Q: The target is thymidylate synthase from Amylibacter, possibly just one domain of it, and the binder is an antibody Fv.

Target: MTIENKRFFRNQDILATTMDGEVVMMSVDDGTYFSLSSGVGALVWELLETPKSIGELVAAIQQDFEVTTKECESDVRDLLKSLQKQKLVEQEA

Starting design: VH: QVQLKESGPGLVAPSQSLSITCTVSGFSLTSHPVNWIRQPPGKGLEWLGMIYSKGDTFYNSALKSRLSITKDNSKSQVFLKMNSLQTDDTARYYCARTATRRLFGPIIEYWGQGTLVTVSA VL: DIQMTQTTSSLSASLGDRVTISCRASHDIAKSLNWYQQKPDGTLKLLIYYAKKLQSGVPSRFSGSGSGTDYSLTISNLEQEDVATYFCQQSLIYPLTFGGGTKLEIK

Predicted starting complex, target first:
Amino acid sequence: MTIENKRFFRNQDILATTMDGEVVMMSVDDGTYFSLSSGVGALVWELLETPKSIGELVAAIQQDFEVTTKECESDVRDLLKSLQKQKLVEQEA
Amino acid sequence: QVQLKESGPGLVAPSQSLSITCTVSGFSLTSHPVNWIRQPPGKGLEWLGMIYSKGDTFYNSALKSRLSITKDNSKSQVFLKMNSLQTDDTARYYCARTATRRLFGPIIEYWGQGTLVTVSA
Amino acid sequence: DIQMTQTTSSLSASLGDRVTISCRASHDIAKSLNWYQQKPDGTLKLLIYYAKKLQSGVPSRFSGSGSGTDYSLTISNLEQEDVATYFCQQSLIYPLTFGGGTKLEIK
């Protein structure tokens, strides 16, 4: 099984708000403020209100943004790894 | 067309307060966030904070207790105030606009020329 | 805070050269990395955003690459106007943080 088939979702305890299209989130563990822009990052955050696979995220992003599948998948993987490290996003078992 | 220009006091004594005005043109302060960044002579850049189009602020936590960023939309002006200055607050101070509606992260896209502030007894 | 490191503080090159400037983040920043050019008079200009996206009006001889913690800016076919200090900056976690800069000179 590859990581591409696993689904990700928001940590339900994260405080988040949107300002000028930027999603600003606070990590409850240490109070660090994390930023997602009005572009791909903000869309990913919205989509992760319910569990999504990487493939689902890429498909949704490509409906709204002109980007290749390879570039988009790479960007999404990098973003999810970072969000997981900050405990903003979780992966289903 | 988009321009930002800082105007500050030049020289300030330690323990006093700094006030700098950023005057913008070519865009509305109701459409873009504005950042403050400083650069000590011969050194790198330090982000101080920002004010969003609707007036909310976000400060560098290392400096938050000493910073205040405000604006007057009708005058196209953003204000930086910093209290309790020390000599290591000597720097060139910049204001800079954040791009909006971009695919990726906060992007500081247009910068003012910067104004030098020297903190000296 | 995410520390951004540019280990090379100064770099000399000849006109026409290909120059690469390195930047390392203390944490994975998921390509949320911008590059700025600071001319000798202190003026700053955005060159590259999101690690490799070229800002409008910036010559195509500038390019960016990298992922995770390691990033680079490449200037191909170096020109006299490229004499400047180059800063990387991460936009993933507040506070926004910059590298220490790499000063590029023509020898």

How does the antibody sit?

A: All structures and binding effects here are computed, not measured. Numbering runs sequentially along each chain, and residues without a VH or VL label are the target's. VH Y52 and S53 meet the patch formed by M19, D20 and E22, while VH L103 and F104 lie against V40. VL L92 and Y94 pair backbones with the strand from Y33 to S35, and VL D28, K31 and K53 form salt bridges with helical K85, D78 and E71. This design is the first reference.

Q: Is the target expected to be bound less tightly after VH Y52K?

A: Yes, less tightly. The CDR-H2 tyrosine packs against M19 and D20 and hydrogen-bonds to E22. Lysine might seem suited to these acids, but it cannot be placed reliably, so losing the ring is only a plausible cause.

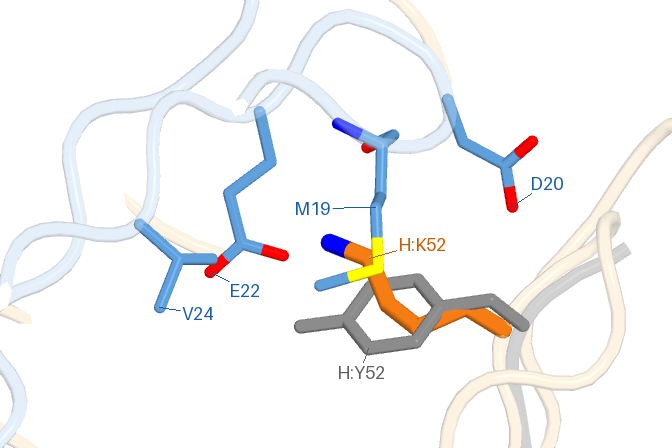
VH Y52K is laid onto the earlier pose near target M19, D20 and E22, with the old side chain gray, the new one orange and target residues blue. Only one of the repeated predictions is pictured each time, with dashes for its possible hydrogen bonds; the text follows the consensus of the predictions, so the two can differ.

Q: Is VH P33F with VL Y50F a predicted gain in affinity?

A: No, predicted affinity is about unchanged, and the reference stays. In CDR-H1, phenylalanine rests on D20 as proline does. In CDR-L2, a faint contact with D75 fades. VH K54 gains a hold on D20 while CDR-H3 loses contacts with S35 and S37, perhaps an even trade.

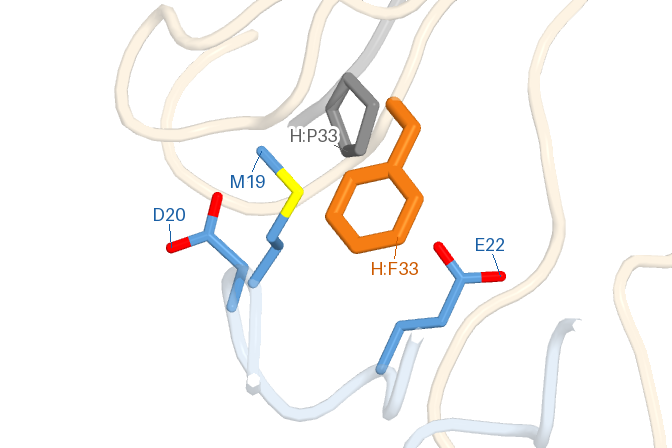
VH P33F is shown with target M19, D20 and E22.

Q: Does modelled binding survive VH Y52D intact?

A: No, it weakens. Again the replacement has no dependable placement. Aspartate could repel D20 and E22, but since lysine also does worse, the shared loss of tyrosine's packing and hydrogen bond is the simpler inference.

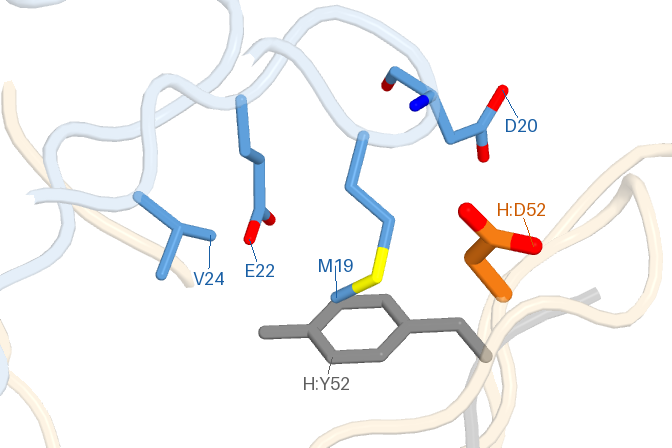
VH Y52D is shown with target M19, D20 and E22.

Q: How do VL S32Y and L92F affect predicted recognition of the target?

A: Recognition improves, and this candidate becomes the reference. The CDR-L1 serine has no stable contact, whereas tyrosine lies against L36 and S37. In CDR-L3, phenylalanine keeps the F34 packing and S35 backbone bond while reaching L83 and Q86. The added packing probably outweighs some lost CDR-H3 bonds to S37, though neither edit can be credited alone.

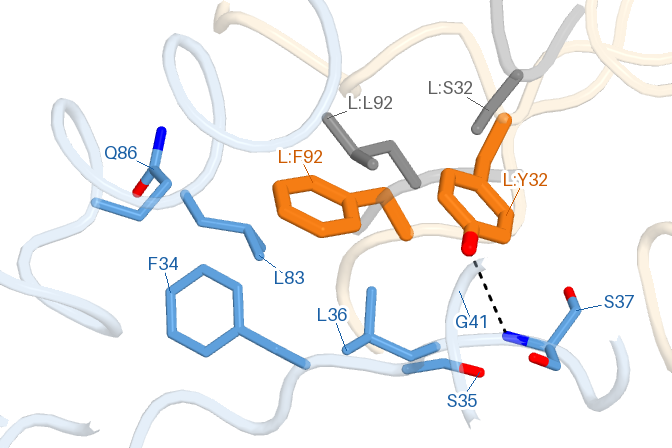
VL S32Y and L92F are shown with target F34, L36, S37, L83 and Q86.

Q: Will the target be held less tightly in the prediction after VH S53H?

A: Yes, much less tightly. This CDR-H2 serine hydrogen-bonds to D20 through both backbone and side chain. Histidine's position is uncertain, but its ring may be too bulky for so close an approach.

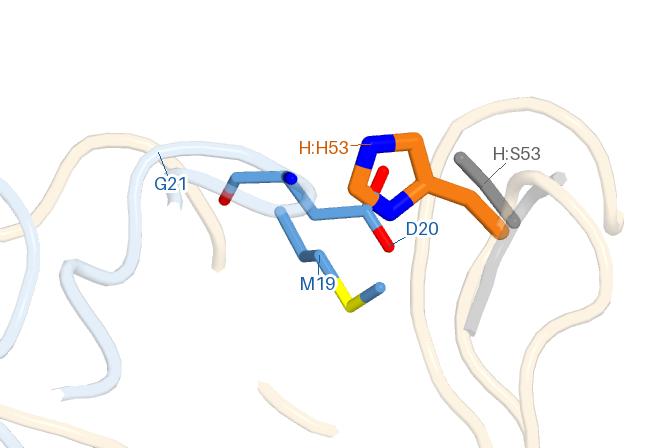
VH S53H is laid onto the earlier pose beside target M19, D20 and G21.

Q: Is VH P106K expected to raise affinity?

A: Yes, predicted affinity improves greatly, making this the reference. The CDR-H3 proline packs on E22 and S37. Lysine retains the backbone bond to S37 and forms a salt bridge with E22, likely the main benefit. VH F104 and VL K53 also gain contacts with D75.

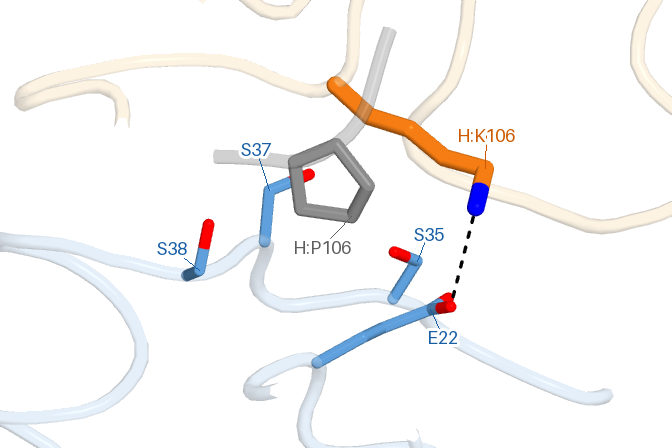
VH P106K is shown with target E22, S35 and S37.

Q: Does predicted binding come through VH F104N and VL D28Q intact?

A: No, it weakens sharply. The CDR-H3 phenylalanine covers V40 and D75, whereas asparagine only grazes S38 and G39. In CDR-L1, glutamine keeps the hydrogen bond to S82 but loses the packing and salt bridge with K85. Either the lost hydrophobic cover or the lost charge could be responsible.

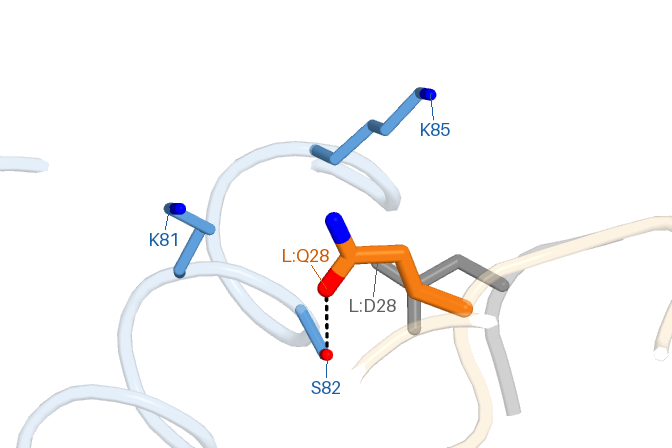
VL D28Q is shown with target K81, S82 and K85.

Q: Could you explain what VH F58Y and L103Y do to modelled recognition?

A: Recognition suffers badly. VH 58, in CDR-H2, packs on Y33 either way. In CDR-H3, tyrosine keeps leucine's F65 contact and V40 backbone bond, adds packing on V40, V67 and D75, and hydrogen-bonds to D75. These contacts do not explain the drop, and they show that touching more of the target is no guarantee.

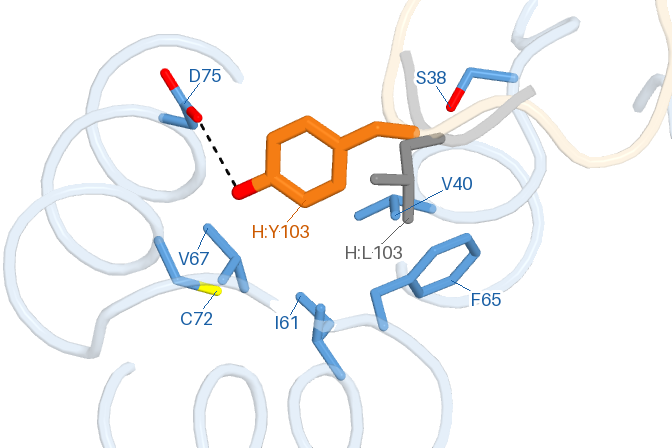
VH L103Y is shown with target V40, F65, V67 and D75.

Q: Is the target predicted to be bound less tightly after VH T100Y and VL S91V?

A: No, more tightly, and both edits enter the reference. The CDR-H3 threonine merely brushes D20 and S38, while tyrosine packs on E22 and S38 and hydrogen-bonds to E22. VL 91, in CDR-L3, skims S35 before and after. Nearby, CDR-H3 trades backbone bonds to S37 and S38 for one to V40. The tyrosine is the more visible explanation, but it is not tested alone.

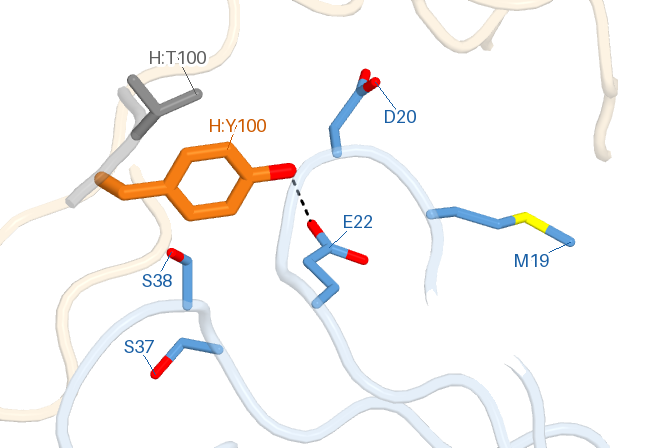
VH T100Y is shown with target D20, E22 and S38.

Q: Is VH D56Y a gain-of-affinity edit in the model?

A: No, predicted affinity is essentially unchanged, so it is not kept. Both side chains rest on M19 from CDR-H2, and VL Y94 loses its hydrogen bond to E22. The larger ring finds no new partner, which may be why it adds nothing.

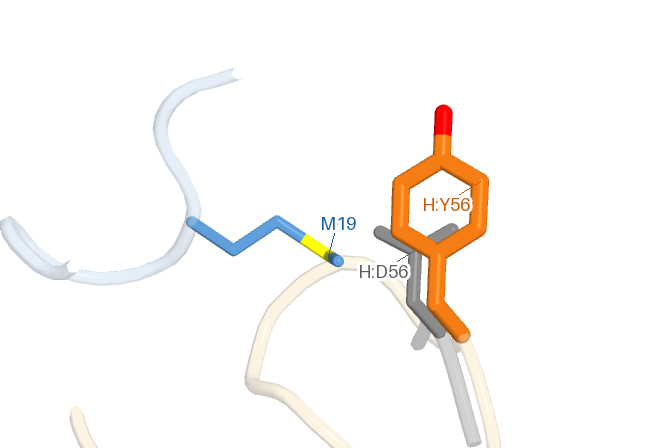
VH D56Y is shown with target M19.

Q: Is binding expected to survive VL Y32L and F92I intact?

A: No, it is predicted to weaken greatly. Leucine gives up tyrosine's packing on L36 and S37 and its hydrogen bonding to S37. Isoleucine keeps the S35 backbone bond but loses F34, L83 and Q86. Together with the earlier gain at these positions, this suggests that the surface needs the reach of rings, beyond hydrophobicity alone.

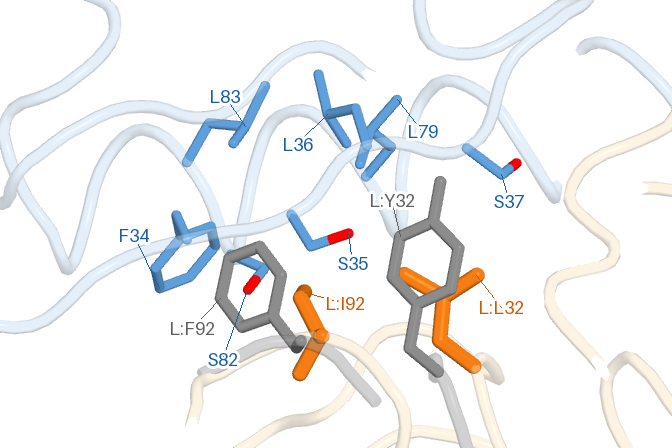
VL Y32L and F92I are shown with target F34, L36, S37 and L83.

Q: What happens to predicted recognition with VH F104L and VL K31M?

A: It looks essentially the same, and the reference stands. Leucine loses G41 but still covers V40 and D75, as asparagine does not. In CDR-L1, methionine packs on D78 but gives up lysine's salt bridges to D75 and D78. VL K52 picks up a bridge to D75, possibly compensating.

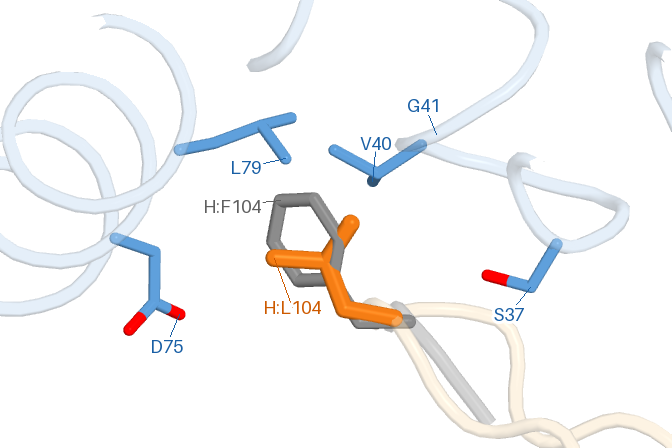
VH F104L is shown with target V40, G41 and D75.

Q: Is the target expected to be held less tightly after VL A30L?

A: Yes, far less tightly. The CDR-L1 alanine lightly touches L79 and S82. Leucine packs on S82, but VH R102 loses its backbone bond to V40, and VH F104 loses V40 and G41. Extra bulk against the helix may shift the antibody enough to loosen CDR-H3.

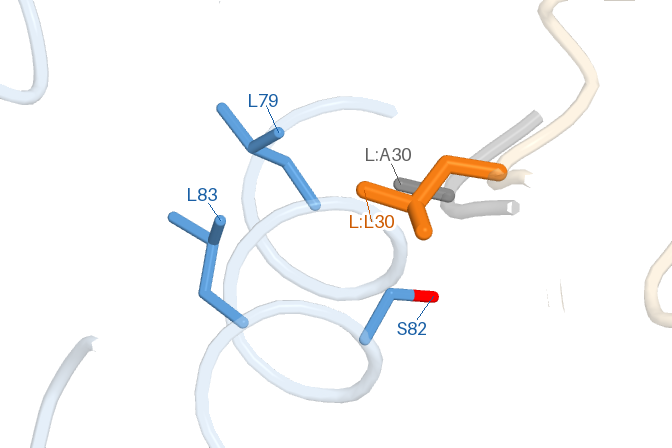
VL A30L is shown with target L79, S82 and L83.

Q: Do VH Y100R and VL K53R bring a predicted gain in affinity?

A: No, predicted affinity falls steeply. At VH 100, arginine abandons E22 and S38 for a salt bridge with D20, and VH R102 loses its V40 bond. In CDR-L2, arginine bridges E71 and D75 just as lysine does. That points toward the lost tyrosine, without isolating it.

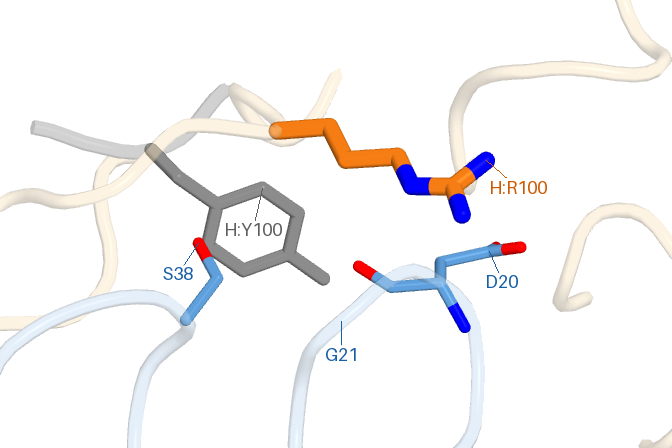
VH Y100R is shown near target D20, G21 and S38, with the old binder laid onto the new pose.

Q: Does modelled binding survive VL Y94V intact?

A: No, it weakens severely. This CDR-L3 tyrosine pairs backbones with Y33, packs on Y33 and S35, and hydrogen-bonds to E22. Valine cannot be positioned with confidence, but it is probably too short to cover the strand, and it has no hydroxyl for E22.

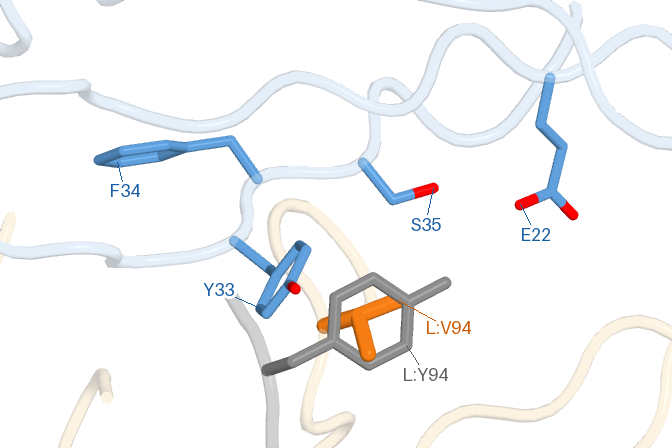
VL Y94V is shown with target E22, Y33 and S35.

Q: Which design comes out best overall?

A: The one carrying VH T100Y and P106K with VL S32Y, S91V and L92F. Its interface is confidently modelled, and it is predicted to bind far better than the start.

Final design: VH: QVQLKESGPGLVAPSQSLSITCTVSGFSLTSHPVNWIRQPPGKGLEWLGMIYSKGDTFYNSALKSRLSITKDNSKSQVFLKMNSLQTDDTARYYCARTAYRRLFGKIIEYWGQGTLVTVSA VL: DIQMTQTTSSLSASLGDRVTISCRASHDIAKYLNWYQQKPDGTLKLLIYYAKKLQSGVPSRFSGSGSGTDYSLTISNLEQEDVATYFCQQVFIYPLTFGGGTKLEIK

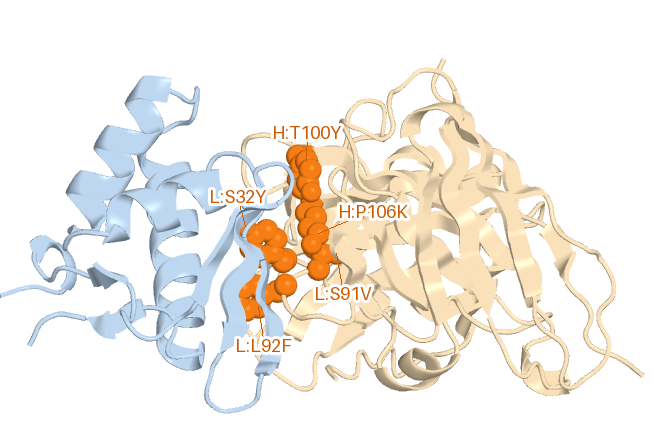
The final complex has the target in pale blue, the binder in pale orange and the side chains that differ from the start as orange spheres.

Q: What does this target want from a binder?

A: The predictions favor surrounding E22 with tyrosines at VH 52, VH 100 and VL 94 and a lysine at VH 106, with a small serine at VH 53 beside D20. Along the strand, they favor backbone pairing from VL 92 and 94, and the aromatic pair VL Y32 and F92 covering F34, L36, S37 and L83. Judging from paired edits, VH 104 needs a hydrophobic side chain over V40, either phenylalanine or leucine. Complementary charges line the helix, though the one at VL 31 appears dispensable.

The predictions disfavor extra bulk at VH 53 and VL 30, charged replacements for VH Y52, and aliphatic replacements for the VL interface rings. A new salt bridge or a longer reach is not enough in itself, and the favored candidates add packing or charge pairing while keeping these anchors in place.